# Editing a minibinder against muconolactone delta-isomerase

The target was bacterial muconolactone delta-isomerase.

Target sequence: MLFSVRLVSRQPPDMSAEAWQQIVAEQYRAVKQLYDSGKIKAIYREVGVGVLAIFEVNDAREMDQIIAGLPMFRYFAETTVHALWDMAPTLASA

Starting binder: SEEEMEGLSEKQREFVEKVIRKAKEEVEKYDPDEMDREDIIVIMVMVFFEVEDENEDEGVDYSEEELDFIRSVLFPFAVELYEEVKRRN

Here is the predicted structure of the unmutated complex.
């Protein structure tokens, strides 16, 4: 199943910039593993906003488990998930 | 900065300089009015990973202590880079 995931994070006001950058590094190591395993099909930084990623996973439960297990989960200000219908195969065959 | 470069080995200095150069190149691709601080932090993290991967591919290894020192030098640069981006307007 395909999902779009939009994530916005904010550095807590009482956290040092050093500690925050370390958490961001941990997050993107986890993101790299998801990308290399094929679970992330595409990922973008929406400049000035956050992250947009396209996931291919088994179901909505797996999608929720992945998001809840991310290093930055407790720091997400916004989390938006939509199931996607891939229209490209229909367009390519027409 | 030059003060933060003191104490680095030649090997570590090469890593730091490569990250700084690549981060500046990446930042130049975007409108400075649209970039926020988180964009700069993410660029720094992703460029650091790119340099790590290049070194691994070339068989160049760093200890965790060497990498921790490199990170400590690069850490304040993310703040400096963001301020530099905002001055370009």
């Amino acid at each position: 199943m395909l999902f779009s995931v939009r994530l916005v994070s904010r550095q807590p006001p009482d956290m040092s910039a050093e500690a925050w950058q370390q958490i961001v590094a941990e997050q993107y190591r986890a993101v790299k593993q998801l990308y290399d395993s094929g679970k992330i099909k595409a990922i973008y930084r929406e400049v000035g906003v956050g992250v947009l990623a396209i996931f291919e996973v088994n179901d909505a439960r797996e999608m929720d488990q992945i998001i809840a297990g991310l290093p930055m989960f407790r720091y997400f200000a916004e989390t938006t998930v939509h199931a996607l219908w891939d229209m490209a195969p229909t367009l390519a065959s027409a | 900065s030059e003060e933060e470069m003191e104490g680095l080995s030649e090997k570590q200095r090469e890593f730091v300089e490569k990250v700084i150069r690549k981060a500046k190149e990446e930042v130049e691709k975007y409108d400075p009015d649209e970039m926020d601080r988180e964009d700069i932090i993410v660029i720094m993290v992703m460029v650091f990973f790119e340099v790590e991967d290049e070194n691994e591919d070339e068989g160049v290894d760093y200890s965790e202590e060497e990498l921790d020192f490199i990170r400590s030098v690069l850490f304040p640069f993310a703040v400096e880079l963001y301020e530099e981006v905002k001055r370009r307007n």

None of these binders was made or tested, so every structure and binding outcome here is a prediction.

## The second helix and its surroundings

The first trial, D39S, was predicted to reduce affinity sharply relative to the parent, meaning the best design so far (here, the starting binder). In the binder's second helix, Asp39 had formed a salt bridge with target Arg45, rested against Val47 and hydrogen-bonded to the Gly48 backbone. Serine offered only a hydrogen bond to Arg45, probably lacking the charge and reach to do more.

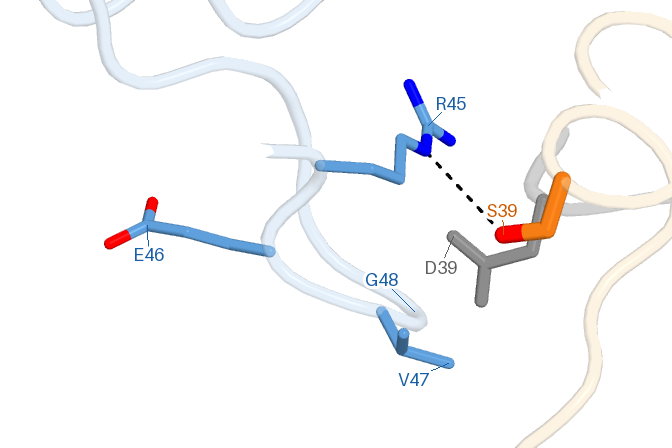
D39S near target Arg45, Val47 and Gly48, with the old side chain gray, the new one orange and target residues blue. Only one of the repeated predictions is pictured each time, with dashes for its possible hydrogen bonds; some don't hold up in repeat predictions, and the text doesn't count them.

Next to the parent, the E52L variant was predicted to bind worse. Leucine gave up the salt bridge between binder Glu52 and target Arg29. New contacts elsewhere, from binder Arg37 to target Gln11 and binder Val42 to target Arg45, apparently did not compensate.

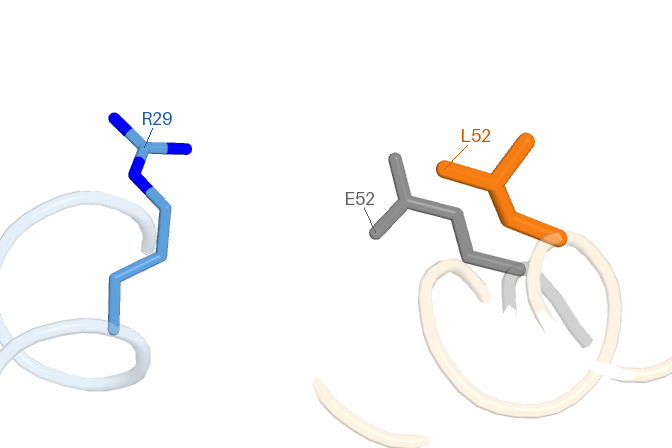
E52L beside target Arg29.

The next trial examined E38W, which greatly diminished modelled binding. Binder Glu38 had lain against target Trp20 and hydrogen-bonded to it. The variant could not be placed reliably on the target, perhaps because the rigid indole ring was too bulky for this spot.

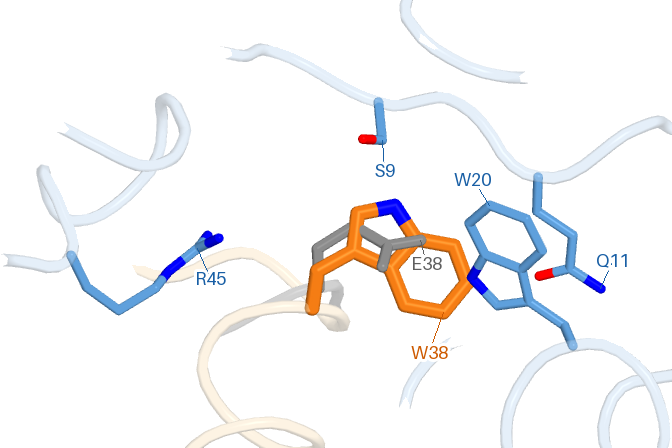
E38W among target Ser9, Gln11, Trp20 and Arg45.

E64D was classed as neutral for predicted affinity, so the parent stayed. Neither acid made a lasting target contact from this position in the binder's third helix.

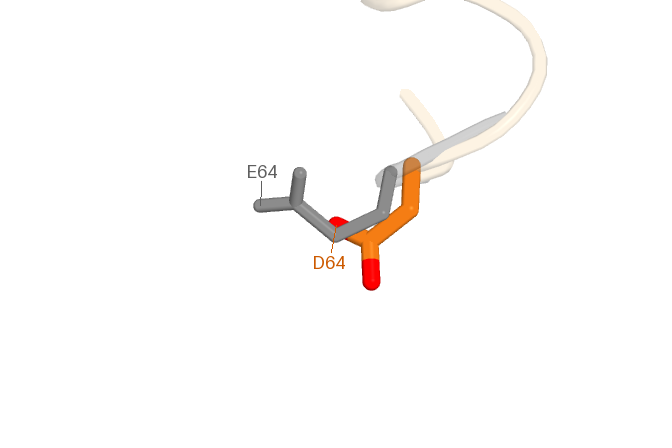
E64D, with no target residue near enough to draw.

Compared with the parent, F48L was expected to bind less well. Phe48, in the binder's second helix, had only grazed target Arg29, and leucine made no stable contact, while binder Val42 gained one with target Arg45. These small changes did not explain the decline.

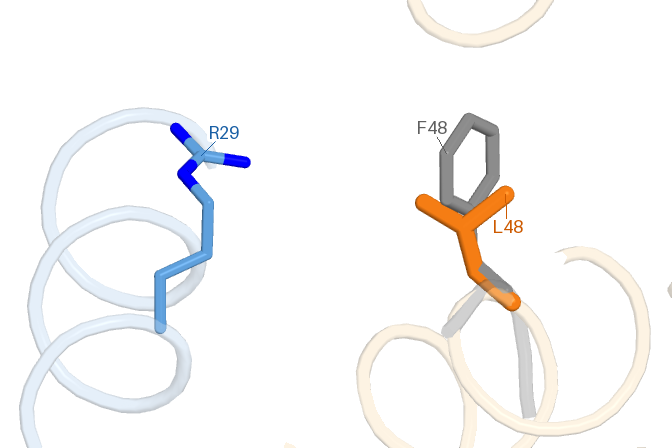
F48L near target Arg29.

Y62F left computed binding essentially unaffected. This binder loop position had no persistent contact with the target, with or without the tyrosine hydroxyl.

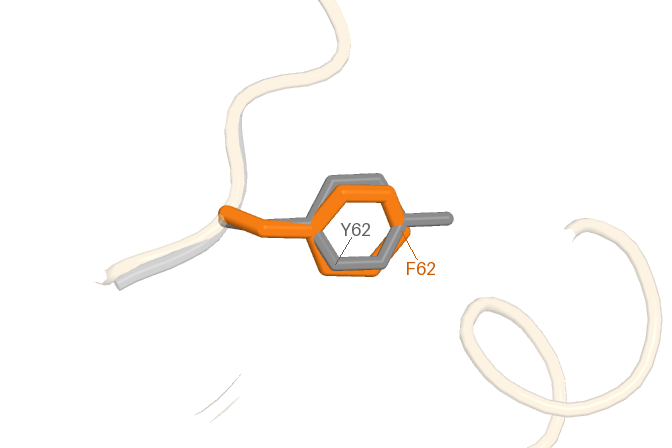
Y62F, with no target residue within drawing range.

E52D came out as neutral for predicted affinity. The shorter acid lost the salt bridge to target Arg29. Meanwhile, binder Glu38 traded target Trp20 for a salt bridge with Arg45, binder Phe49 met target Lys32, and binder Met46 left target Tyr28. Since leucine had fared worse at position 52, negative charge near Arg29 may have mattered more than the bridge itself, though the shifted contacts could also have compensated.

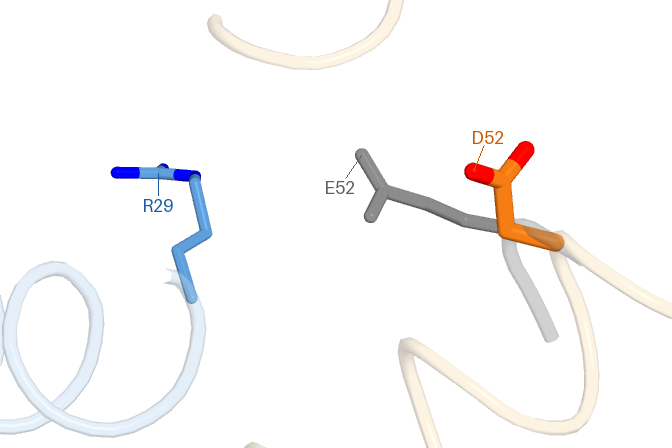
E52D beside target Arg29.

Against the parent, M46F was modelled as a weaker binder. Both side chains leaned on target Tyr28 from the second helix, so the contacts gave no clear reason. A stiff ring may have fitted there less comfortably than flexible methionine.

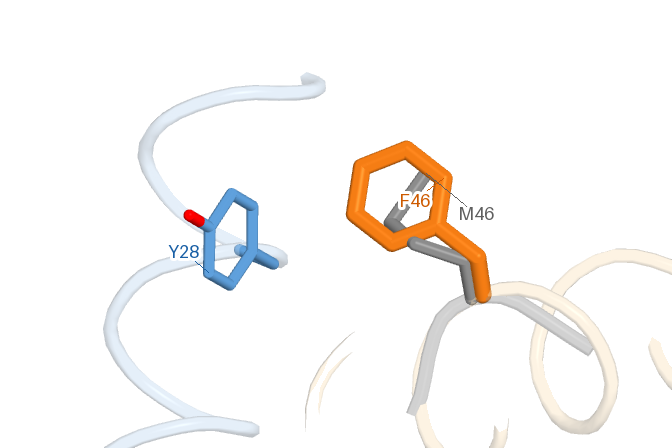
M46F next to target Tyr28.

## The loop and helix facing target Val47 and Tyr28

With Y30F, predicted binding was about the same. The ring in this binder loop sat against target Val47 either way, suggesting that the hydroxyl added little to a nonpolar contact.

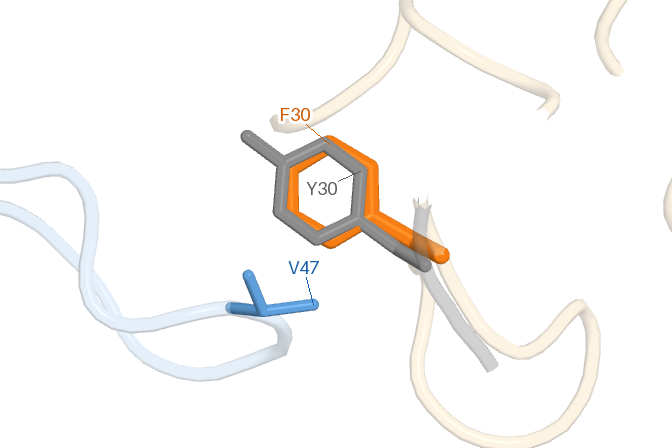
Y30F beside target Val47.

D39K was classed as strongly affinity-reducing in the predictions. No dependable bound arrangement emerged. Lysine put a positive charge where binder Asp39 had paired with target Arg45, probably turning attraction into repulsion.

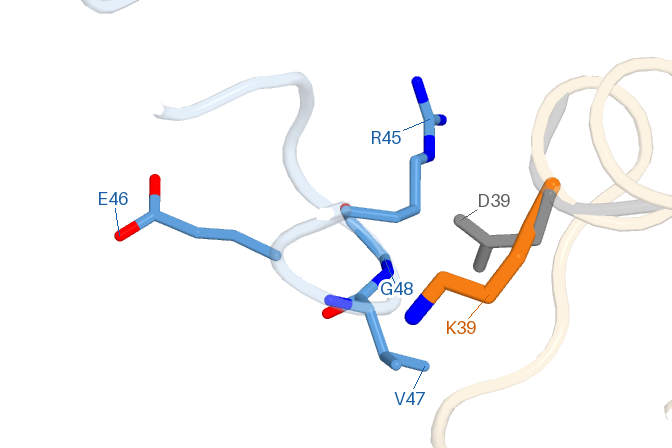
D39K laid onto the parent's pose, near target Arg45, Val47 and Gly48.

The V45L variant was expected to bind about as well as the parent. Midway along the second helix, binder Val45 had touched target Ala25 and Tyr28, and leucine also reached Val24. Binder Phe49 gained target Lys32, binder Glu38 switched from target Trp20 to Arg45, and binder Phe75 lost target Glu18. The gains and losses may have cancelled.

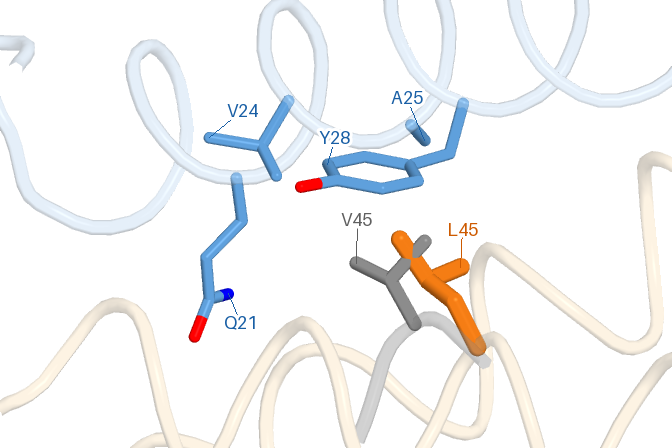
V45L among target Gln21, Val24, Ala25 and Tyr28.

The next edit, E38P, severely weakened computed binding. Proline lost glutamate's contacts with target Trp20 and merely brushed Arg45. That arginine gained a contact with binder Val42 but lost its salt bridge to binder Asp36. Proline's short ring constrains the backbone, so it may have disturbed the adjoining loop as well as falling short of Trp20.

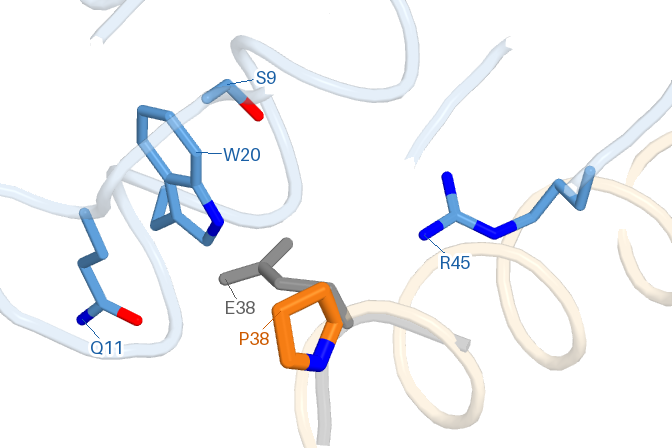
E38P with target Ser9, Gln11, Trp20 and Arg45.

M35L was neutral for predicted affinity. Methionine and leucine both just skimmed target Val47 from the binder's loop, and one hydrophobic side chain seemed able to stand in for the other.

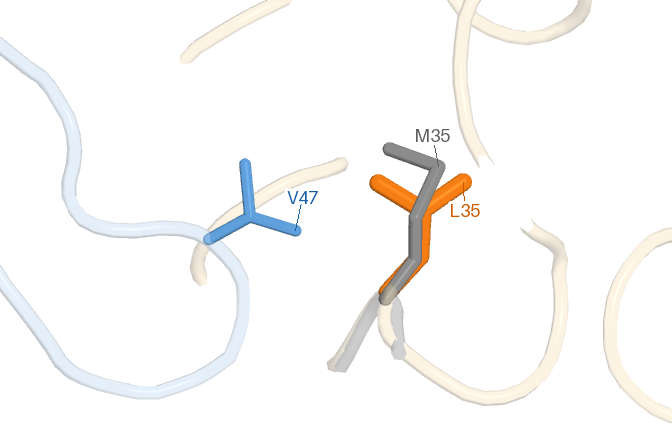
M35L near target Val47.

Next to the parent, M35R was predicted to bind far worse. Arginine also just skimmed target Val47, but its neighbors changed: binder Tyr30 and Asp39 both came away from Val47, and binder Asp36 lost its bridge to target Arg45. Binder Arg37 and Val42 picked up target Gln11 and Arg45, respectively. A positive charge in place of a hydrophobic residue plausibly unsettled the loop.

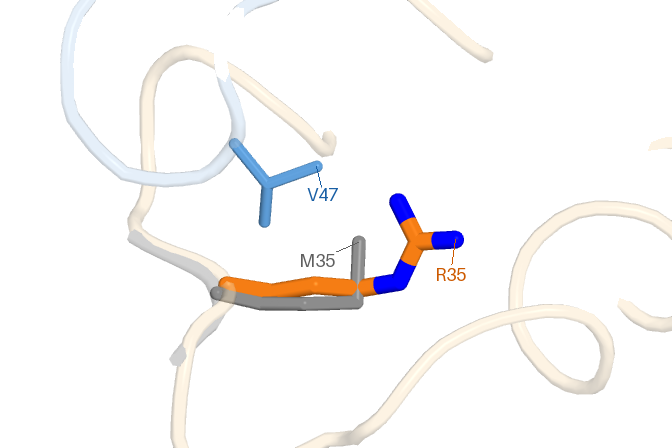
M35R near target Val47.

Then came D39M, which greatly diminished modelled binding. The variant had no trustworthy placement on the target. Methionine cannot reproduce aspartate's salt bridge to target Arg45, and together with serine and lysine it pointed to a need for the carboxylate at binder position 39.

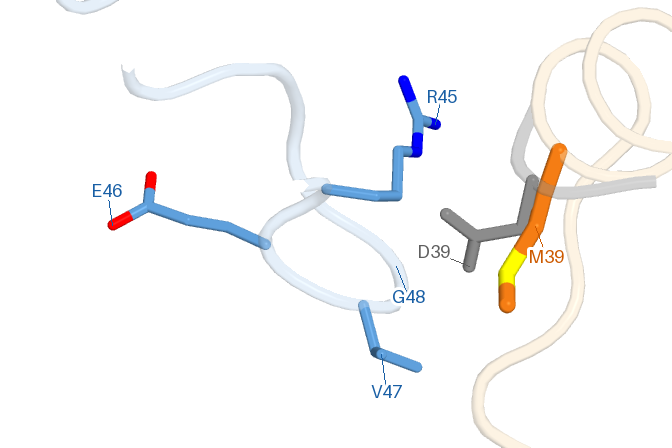
D39M with target Arg45, Val47 and Gly48.

## Around target Trp20 and Gln21

A78L was classed as reducing predicted affinity. In the binder's third helix, Ala78 had scarcely reached target Gln21, whereas leucine pressed against it. Binder Ile41 lost its own contact with Gln21, however, while binder Val42 gained target Arg45. The larger side chain may have crowded out a useful neighbor.

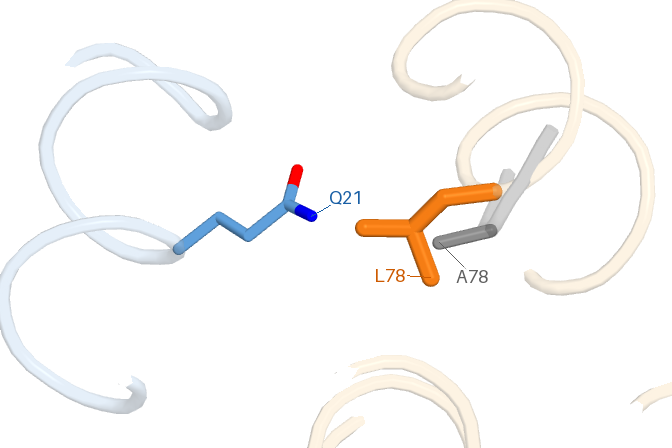
A78L beside target Gln21.

Relative to the parent, E38R was expected to bind much more weakly. Its bound position was too uncertain to show what replaced glutamate's contacts with target Trp20. Repulsion from the nearby target Arg45 was a plausible cause.

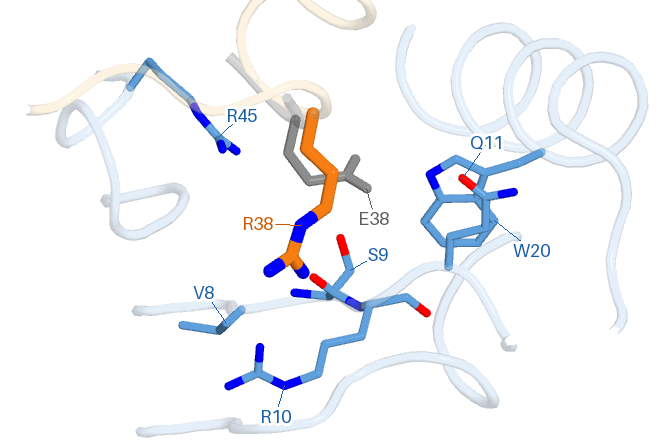
E38R laid onto the parent's pose, with target residues including Arg10, Gln11, Trp20 and Arg45.

The following trial examined E38M, which enhanced predicted binding and gave a new parent. Methionine surrendered glutamate's hydrogen bond to target Trp20 but stayed against the ring, and it also reached target Val24, Arg45 and Met72. This largely nonpolar patch seemed to suit a flexible, uncharged chain, which could settle in where bulky tryptophan, constrained proline and positive arginine apparently could not.

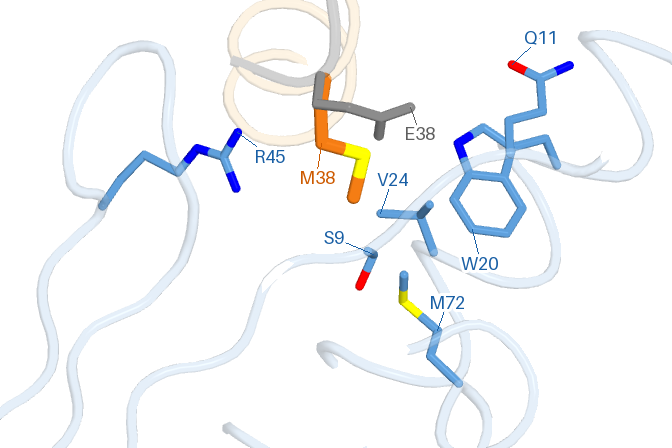
E38M among target Trp20, Val24, Arg45 and Met72.

I41Y, made on the parent carrying E38M, was predicted to be affinity-enhancing and was kept. In the binder's second helix, Ile41 had touched target Gln21 and Val24. Tyrosine retained Gln21 and exchanged Val24 for Trp20, while binder Met46 lost contact with target Tyr28. Bringing an aromatic side chain against the tryptophan probably outweighed those losses, although the edit was never tried without Met38.

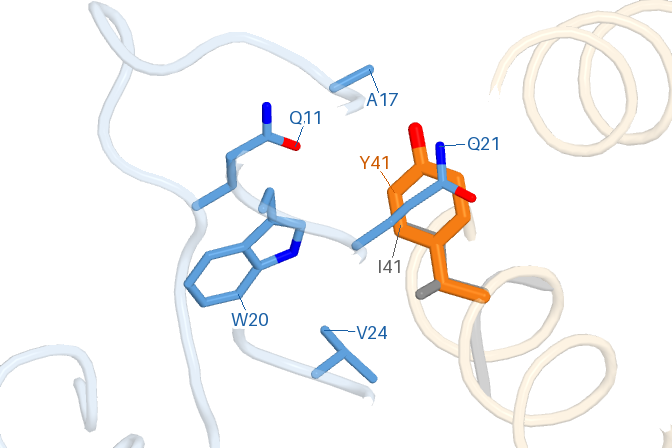
I41Y among target Ala17, Trp20, Gln21 and Val24.

## The whole interface

The best design combined E38M+I41Y. It was predicted to bind far better than the starting binder, and its interface was modelled with confidence.

Final binder: SEEEMEGLSEKQREFVEKVIRKAKEEVEKYDPDEMDRMDIYVIMVMVFFEVEDENEDEGVDYSEEELDFIRSVLFPFAVELYEEVKRRN

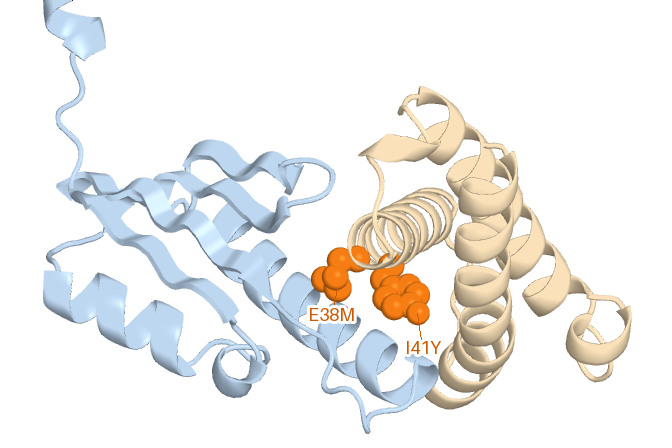
The final complex, with the target pale blue, the binder pale orange and the E38M+I41Y side chains as orange spheres.

The predictions favored a binder that met target Arg45 with negative charge. Binder Asp36 and Asp39 supplied the salt bridges, and every replacement tried at position 39 was very costly. Beside this polar anchor, target Trp20 favored a flexible hydrophobic methionine at binder position 38 and, with that in place, an aromatic tyrosine at 41.

Further along, the modelled interface rested on hydrophobic binder residues Val42, Val45 and Phe49 around target Tyr28, with binder Phe75 against target Gln21 and its neighbors. Of these, only position 45 was varied, and it accepted leucine. Binder position 30 took tyrosine or phenylalanine against target Val47, and position 52 took either acid near target Arg29.

The predictions disfavored positive charge at binder positions 35, 38 and 39, tryptophan or proline at 38, phenylalanine at 46, and leucine at 48, 52 or 78. They also favored keeping Phe48 and a hydrophobic residue at 35, even though the binder made only glancing contact with the target at those positions.